Side-chain changes in a minibinder against a 2Fe-2S cluster-binding protein

The surface covered by the binder consists of a short helix and the loops around it, on a 2Fe-2S iron-sulfur cluster-binding protein from Bacillales. The binder is a helical miniprotein of 92 residues. All structures and binding changes described here come from computation rather than laboratory measurement.

Target sequence: MDKLERLQIQAYNNNDKKFTVIPESGCAVLGLVNTHYQDPKREGIPFICQKGSCRSCVIKIEGNEELLEPPTKAEQMSLSVGKTTIKSGYRLACLAKFK

Starting binder sequence: NLYEKLEPYFYEYLYELKDERYYREEYAGGMLGEVLKRAEENGVEISDEEFERMKKVAKRLSEDEEFWKIVDKGNDIDVEKMIKILKKYFEQ

Computed backbone of the complex, before any changes:
């Protein structure tokens, strides 16, 4: 699992910076990425609310989306309008959790 | 009534101080998503039909210029004006 399958993403609000994320069941993508950085808002995935409303933690899924649980209703609602929708391949890193 | 079940959470959300990034063009989706989450966390049940209605409201709000003018006030949002618009769209 760890080295063979990793989630591939881009941080939409950090100049599309790319990350590969080692899955950890039940953990949100945001925390797993940002734990590696002293200044996560500048070096990792930006965040403010961590509740899905601000959309700062929007990520584009570039590979292995099946590693994630399906989006919650709150995530679906937040990403139902605008440029970064679930249908366009986006998720919220703070709400998107690994299976 | 769907609006009545959500109203306390709209007031809670709208009176909270927010970072300037919350004034992005997708404000309606984020607001309704968080309100939905808070309602469910407090035991409010939202049916699939009600969920679809909320998505339609989010889309209509995102296209409404009066809504945008209210949102542009940032932390000076006129909550009662916002509640009035929300009630209008949930009645449609």
């Amino acid at each position: 699992m760890d080295k063979l399958e990793r989630l591939q993403i881009q941080a939409y609000n950090n100049n599309d910076k790319k990350f590969t994320v080692i899955p950890e069941s039940g953990c949100a993508v945001l925390g797993l990425v940002n734990t590696h950085y002293q200044d996560p808002k500048r070096e990792g995935i930006p965040f403010i609310c961590q509740k899905g409303s601000c959309r700062s933690c929007v990520i584009k899924i570039e590979g292995n989306e099946e590693l994630l649980e399906p989006p919650t209703k709150a995530e679906q609602m937040s990403l139902s309008v605008g440029k970064t929708t679930i249908k366009s391949g986006y998720r919220l890193a703070c709400l998107a959790k690994f299976k | 009534n769907l609006y009545e079940k959500l109203e306390p959470y709209f007031y809670e959300y709208l009176y909270e101080l927010k970072d300037e990034r919350y004034y992005r063009e997708e404000y309606a989706g984020g607001m309704l998503g968080e309100v939905l989450k808070r309602a469910e966390e407090n035991g409010v049940e939202i049916s699939d039909e009600e969920f679809e209605r909320m998505k339609k409201v989010a889309k209509r709000l995102s296209e409404d210029e009066e809504f945008w003018k209210i949102v542009d006030k940032g932390n000076d949002i006129d909550v009662e004006k916002m509640i009035k618009i929300l009630k209008k769209y949930f009645e449609q």

The target helix presents Lys73, Ala74, Gln76, Met77 and Ser78, and is followed by a loop bearing Ser80 and Val81. Another target loop supplies Ile48, Lys51, Ser53, Cys54 and Arg55. Every mutation is in the binder, and each variant is built on and compared with the incumbent, the best design up to that point.

Met54Phe alters a residue of binder helix 3 that rests against target Met77. The variant shows a large loss of predicted affinity and is discarded. It yields no reliable placement on the target, possibly because a rigid ring cannot fit where a flexible methionine does.

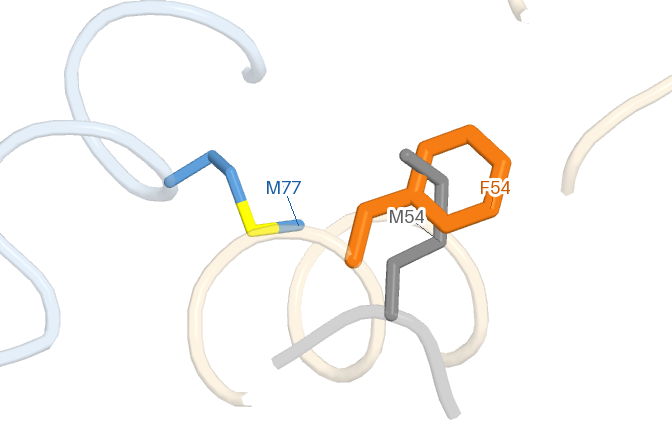
Met54Phe, laid onto the earlier design's pose, beside target Met77, with the old side chain gray, the new one orange and target residues blue. These views use one predicted model apiece and draw its polar contacts as dashes; some don't hold up in repeat predictions, and the text doesn't count them.

Asn75Lys falls in a binder loop, where the asparagine has no consistent contact with the target. With this mutation, predicted affinity rises, and the variant becomes the incumbent. The lysine has no consistent partner either, so the contacts do not explain the gain.

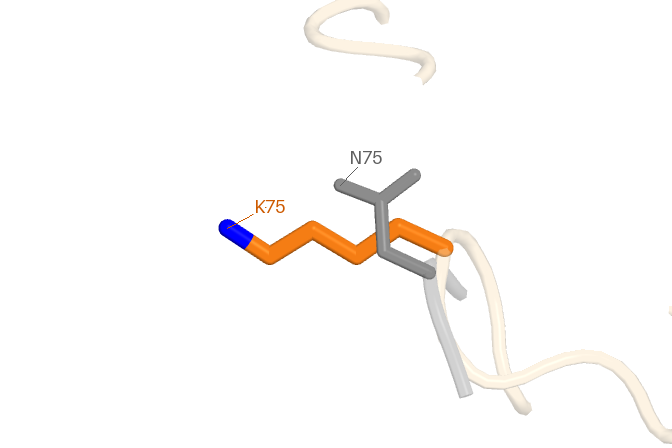
Asn75Lys, with no target residue near enough to be drawn.

Arg38Lys, Phe51Ala, Lys55His and Ser62Gln come together. In binder helix 2, Arg38 lies near the like-charged target Lys51. In helix 3, Phe51 covers target Lys73, Gln76 and Met77, Lys55 meets target Met77 and Ser80, and Ser62 meets target Val81. The combined change is predicted to hurt binding severely and is dropped. No dependable complex emerges. Removing the broad Phe51 ring is a plausible cause, but its effect cannot be separated from the others.

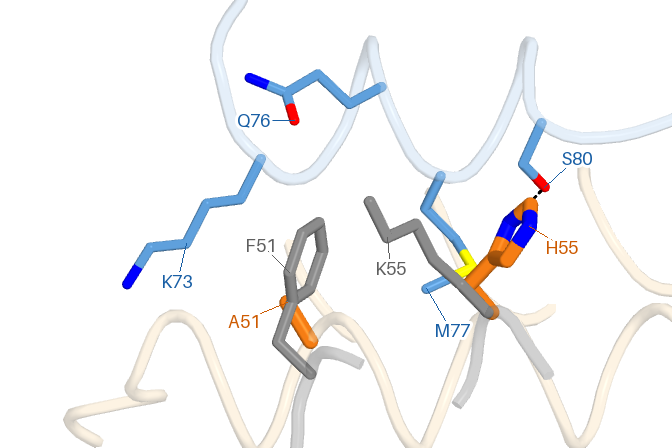
Lys55His and Phe51Ala, with target Lys73, Gln76, Met77 and Ser80.

The next variant combines Leu32Met, Leu36Ile and Lys55Gln. Leu32 and Leu36, in binder helix 2, touch target Met77 and Lys73 respectively, while Lys55 lies against target Met77 and Ser80. Here the mutations lower predicted binding and are not kept. Met32 and Gln55 retain the old partners, Ile36 shifts to target Met77, and binder Glu34 loses its hydrogen bond to target Ser53. That lost bond may contribute, although no single mutation can be blamed.

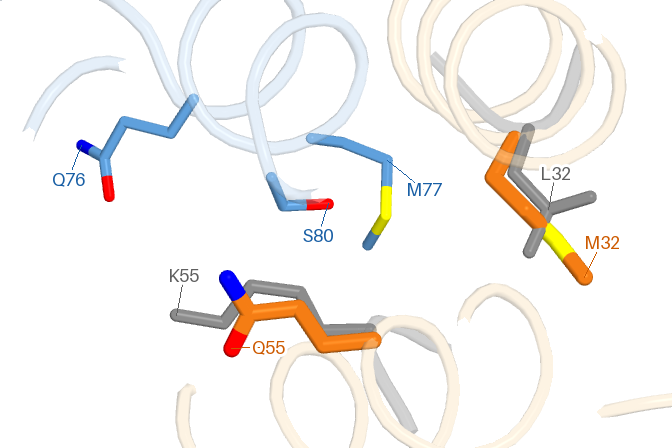
Lys55Gln and Leu32Met, with target Gln76, Met77 and Ser80.

Lys55Gln alone removes the charge from the side chain bordering target Met77 and Ser80. Its predicted effect on binding, judged against the incumbent, is a reduction, so the lysine stays. Gln55 reaches only target Met77, and new contacts elsewhere, including binder Lys59 with target Val81, do not compensate. Losing target Ser80 is at most a partial explanation, since the preceding variant keeps that contact and also falls short.

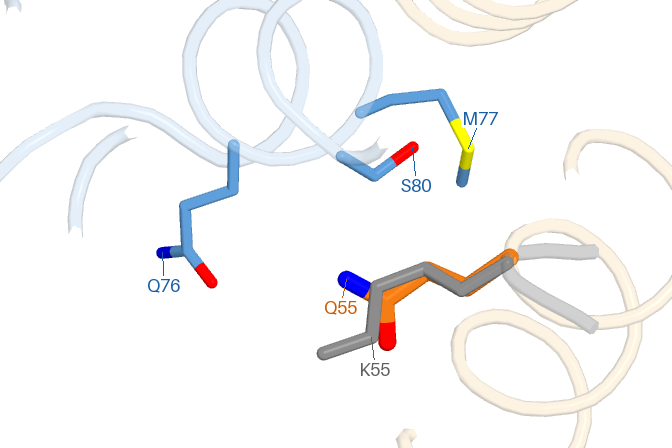
Lys55Gln, with target Gln76, Met77 and Ser80.

Leu32Phe, Glu34Lys, Phe51Leu and Lys59Asp involve both binder helices 2 and 3. Leu32 meets target Met77, and Glu34 lies against target Lys51 while hydrogen bonding to target Ser53. Phe51 spans target Lys73, Gln76 and Met77, and Lys59 grazes target Val81. The variant gives a large drop in predicted affinity and is set aside. Its position on the target is too uncertain to show new contacts. Placing a positive charge beside target Lys51 and reshaping the cover over target Met77 are both possible causes.

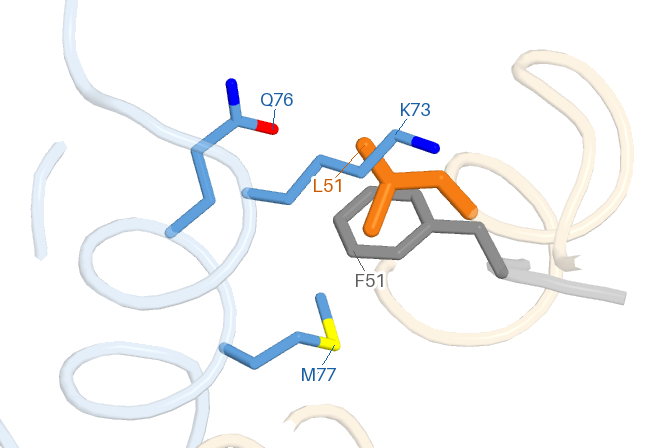
Phe51Leu, with target Lys73, Gln76 and Met77.

Ala58Lys lengthens a small side chain of binder helix 3 that lightly brushes target Met77, Ser80 and Val81. With this mutation, predicted affinity falls sharply, and the incumbent stands. No credible bound arrangement is obtained. The long side chain may lack room among its present neighbors, but there are no contacts from which to confirm this.

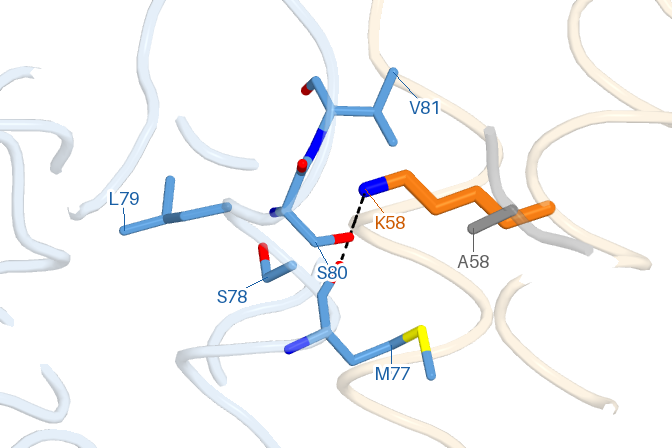
Ala58Lys, with target Met77, Ser78, Leu79, Ser80 and Val81.

Leu36Trp puts a large aromatic group in binder helix 2, where the leucine touches target Lys73. The change is predicted to hurt binding greatly and is rejected. Trp36 contacts target Lys73 and Ala74, and the salt bridge to target Lys73 passes from binder Glu40 to binder Asp48. Binder Glu34 loses its hydrogen bond to target Ser53, and binder Lys55 leaves target Ser80. Such scattered changes suggest that the bulky ring displaces the binder.

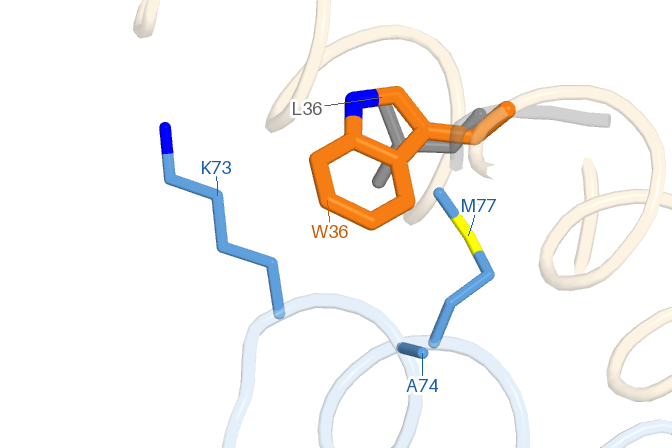
Leu36Trp, with target Lys73, Ala74 and Met77.

Gly29Ala, Lys37Leu, Arg53His and Lys55Gln are made together. In binder helix 2, Gly29 skims target Met77, Ser78 and Val81, and Lys37 touches target Ala74. In helix 3, Arg53 has no lasting target contact, and Lys55 meets target Met77 and Ser80. Here the mutations raise predicted binding, and all pass into the new incumbent.

Ala29 settles against target Ser78, Leu37 meets target Lys51, Gln55 keeps target Met77, and His53 stays clear of the target. Binder Glu26 and Leu36 extend their contacts, although the salt bridge from binder Glu40 to target Lys73 is lost. Alanine favors a helix more than glycine does, and leucine can lie along a lysine's hydrocarbon stem without charge repulsion. Either could help, but neither is isolated. Lys55Gln, unfavorable alone, may simply be carried by its companions.

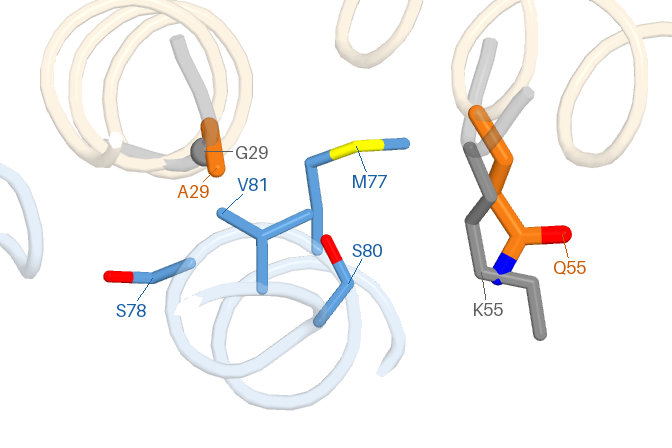
Gly29Ala and Lys55Gln, with target Met77, Ser78, Ser80 and Val81.

Ala58Lys is applied to this incumbent, in which Ala58 makes only a glancing contact with target Met77. Its predicted effect on binding is an improvement, and it is retained. Lys58 lies along target Met77 and Val81 and hydrogen bonds to target Ser80, while binder Tyr13 loses contact with target Ser53. The same mutation gives a large predicted loss in the earlier background, so its value depends on the rest of the binder. One inference is that replacing nearby Lys55 frees target Ser80 and removes a like charge, although the other intervening mutations could also matter.

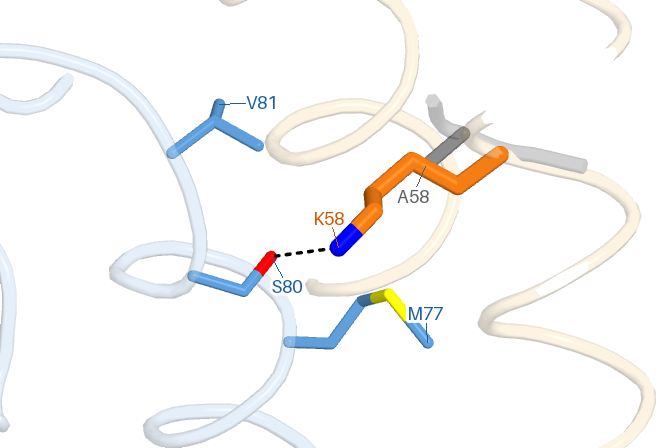
Ala58Lys, with target Met77, Ser80 and Val81.

Leu32Tyr replaces the helix 2 leucine that sits against target Met77. The variant shows a loss of predicted affinity and is not adopted. Tyr32 still touches target Met77, but binder Lys58 loses target Val81. Binder Glu26 moves from target Arg55 to target Ser53 and Cys54, and binder Tyr13 regains target Ser53. The larger side chain probably shifts a fit that suits leucine, which is consistent with the poorer results of the variants containing Met32 or Phe32.

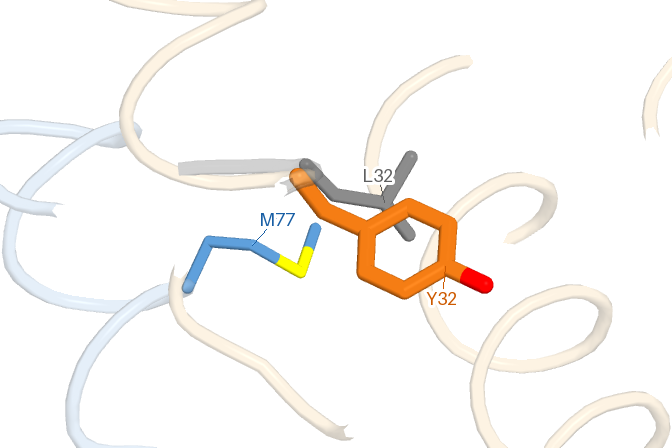
Leu32Tyr, with target Met77.

Tyr13Phe, Gly33Ala and Leu36Ile form the next set. Tyr13, in binder helix 1, is at the edge of contact with target Ser53. In helix 2, Gly33 only grazes target Ala74, Met77 and Ser78, while Leu36 rests on target Lys73, Ala74 and Met77. With these mutations, predicted affinity rises, and the variant takes over as incumbent.

Phe13 closes onto target Ser53, Ala33 firms up the glycine's marginal contacts, and Ile36 keeps the leucine's partners. Binder Glu20 gains target Ile48, and the unfavorable charge pairing between binder Arg38 and target Lys51 disappears. The added methyl group at position 33 plausibly fills a shallow gap against the target helix, but the gain belongs to the set as a whole.

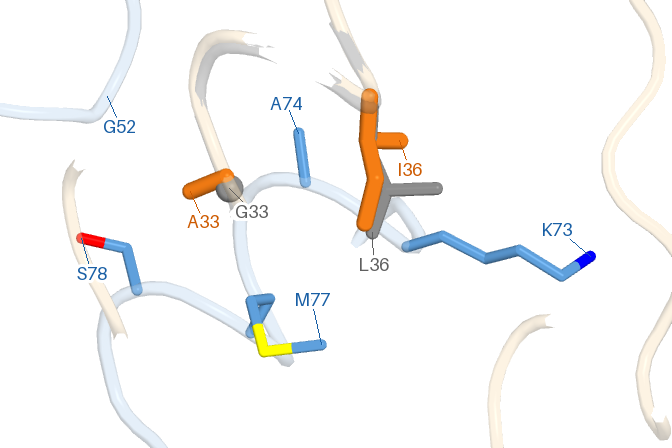
Leu36Ile and Gly33Ala, with target Gly52, Lys73, Ala74, Met77 and Ser78.

Gly30Thr, Leu37Asn and Ile46Tyr affect binder helix 2 and the loop after it. Gly30 lies lightly against target Gly52 and Ser53, Leu37 contacts target Lys51 and Leu95, and the backbone of Ile46 hydrogen bonds to target Lys73. The combined change is predicted to hurt binding substantially and is discarded.

Thr30 presses on target Ser53 and Arg55, Asn37 only brushes target Lys51, Ala74 and Leu95, and Tyr46 touches target Lys73 without the backbone bond. The salt bridge from binder Asp48 to target Lys73 also disappears, as do the contacts of binder Glu20 and Tyr22 with target Ile48 and Cys54. Crowding at position 30, weaker nonpolar contact at 37 and the lost bonds to target Lys73 could each contribute.

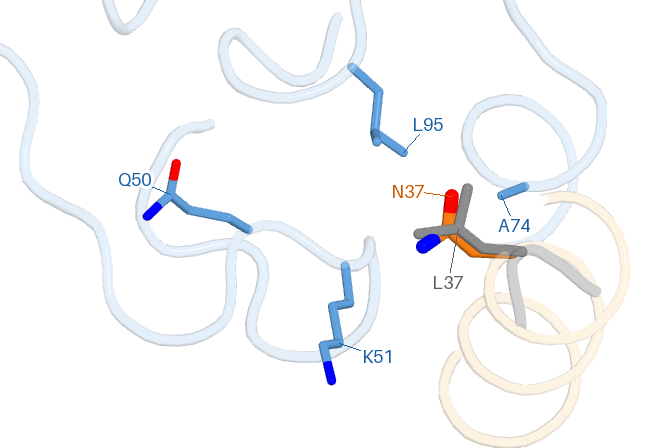
Leu37Asn, with target Gln50, Lys51, Ala74 and Leu95.

Phe51Gln substitutes an amide for the helix 3 ring that covers target Lys73, Gln76 and Met77. Here the mutation greatly lowers predicted binding, and the phenylalanine stays. Gln51 touches target Lys73 and hydrogen bonds to its backbone and to target Gln76, but no longer reaches target Met77. The polar bonds apparently cannot replace the ring's broad nonpolar surface. The large predicted losses of the variants containing Ala51 or Leu51 fit this reading.

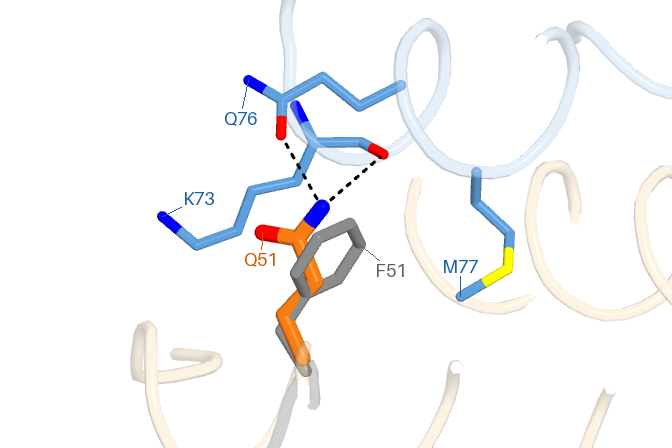
Phe51Gln, with target Lys73, Gln76 and Met77.

Glu26Tyr, Ile46Ser and Gln55Lys are combined. In the binder's loops, Glu26 contacts target Arg55 and Val81, and Ile46 bonds through its backbone to target Lys73. In helix 3, Gln55 touches target Met77. The predicted effect on binding, judged against the incumbent, is roughly neutral, and the mutations are not kept.

Tyr26 keeps the same partners, Ser46 preserves the backbone bond, and Lys55 only skims target Met77. Binder Tyr23 gains target Cys54, while binder Tyr22 leaves target Ser53 and Cys54, and binder Leu37 leaves target Leu95. The mutated positions may be tolerant, as expected where a bond uses the backbone, or the effects may cancel.

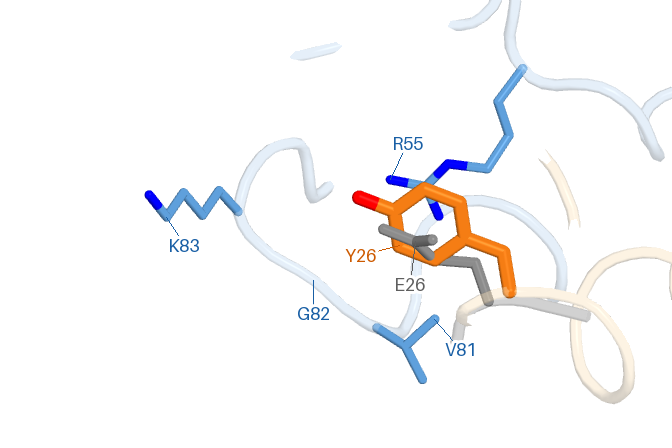
Glu26Tyr, with target Arg55, Val81, Gly82 and Lys83.

Glu20Trp changes a binder loop residue that touches target Ile48. The variant is near parity in predicted affinity, and the incumbent remains. Trp20 contacts target Ile48 and Cys54, while binder Tyr22 loses target Ser53 and Cys54, suggesting that one aromatic contact merely replaces another.

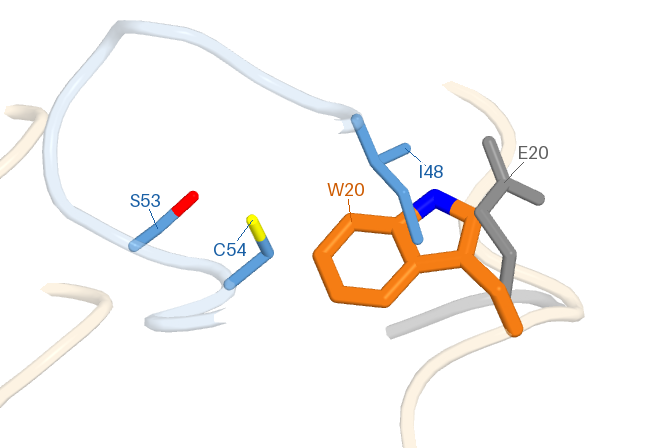
Glu20Trp, with target Ile48, Ser53 and Cys54.

The best design overall carries Tyr13Phe, Gly29Ala, Gly33Ala, Leu36Ile, Lys37Leu, Arg53His, Lys55Gln, Ala58Lys and Asn75Lys. It is predicted to bind far better than the starting binder, and its interface is modelled with confidence.

Final binder sequence: NLYEKLEPYFYEFLYELKDERYYREEYAAGMLAEVILRAEENGVEISDEEFEHMQKVKKRLSEDEEFWKIVDKGKDIDVEKMIKILKKYFEQ

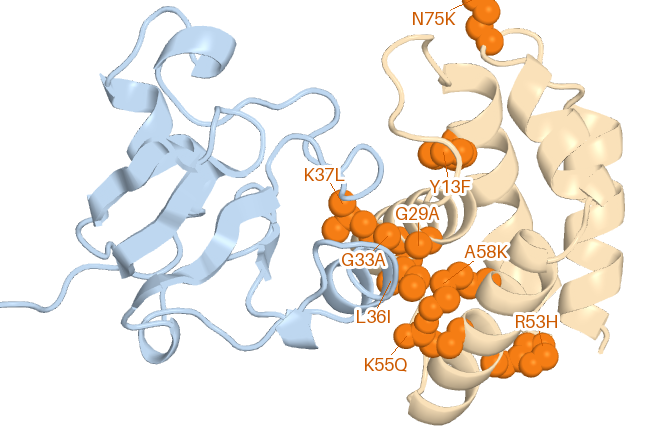
The whole final complex, with the target pale blue, the binder pale orange and side chains that differ from the start as orange spheres.

The predictions favor a close, largely nonpolar fit around target Met77 and its helix. On the binder, this means an aromatic ring at position 51, leucine at 32, methionine rather than phenylalanine at 54, and leucine or isoleucine at 36. Alanines at 29 and 33 against the target helix, Leu37 against target Lys51 and Leu95, and Phe13 against target Ser53 are also favored, though only as members of combinations.

Around this core, the favored design hydrogen bonds to target Ser53 through binder Glu34 and holds target Lys73 through binder Asp48 and the backbone at position 46. Binder Lys58 adds a bond to target Ser80, but is predicted to help only in a suitable background. Binder loop positions 20 and 26 appear more permissive. The predictions disfavor bulky rings at binder positions 32, 36 and 54, and trading the Phe51 ring for hydrogen bonds.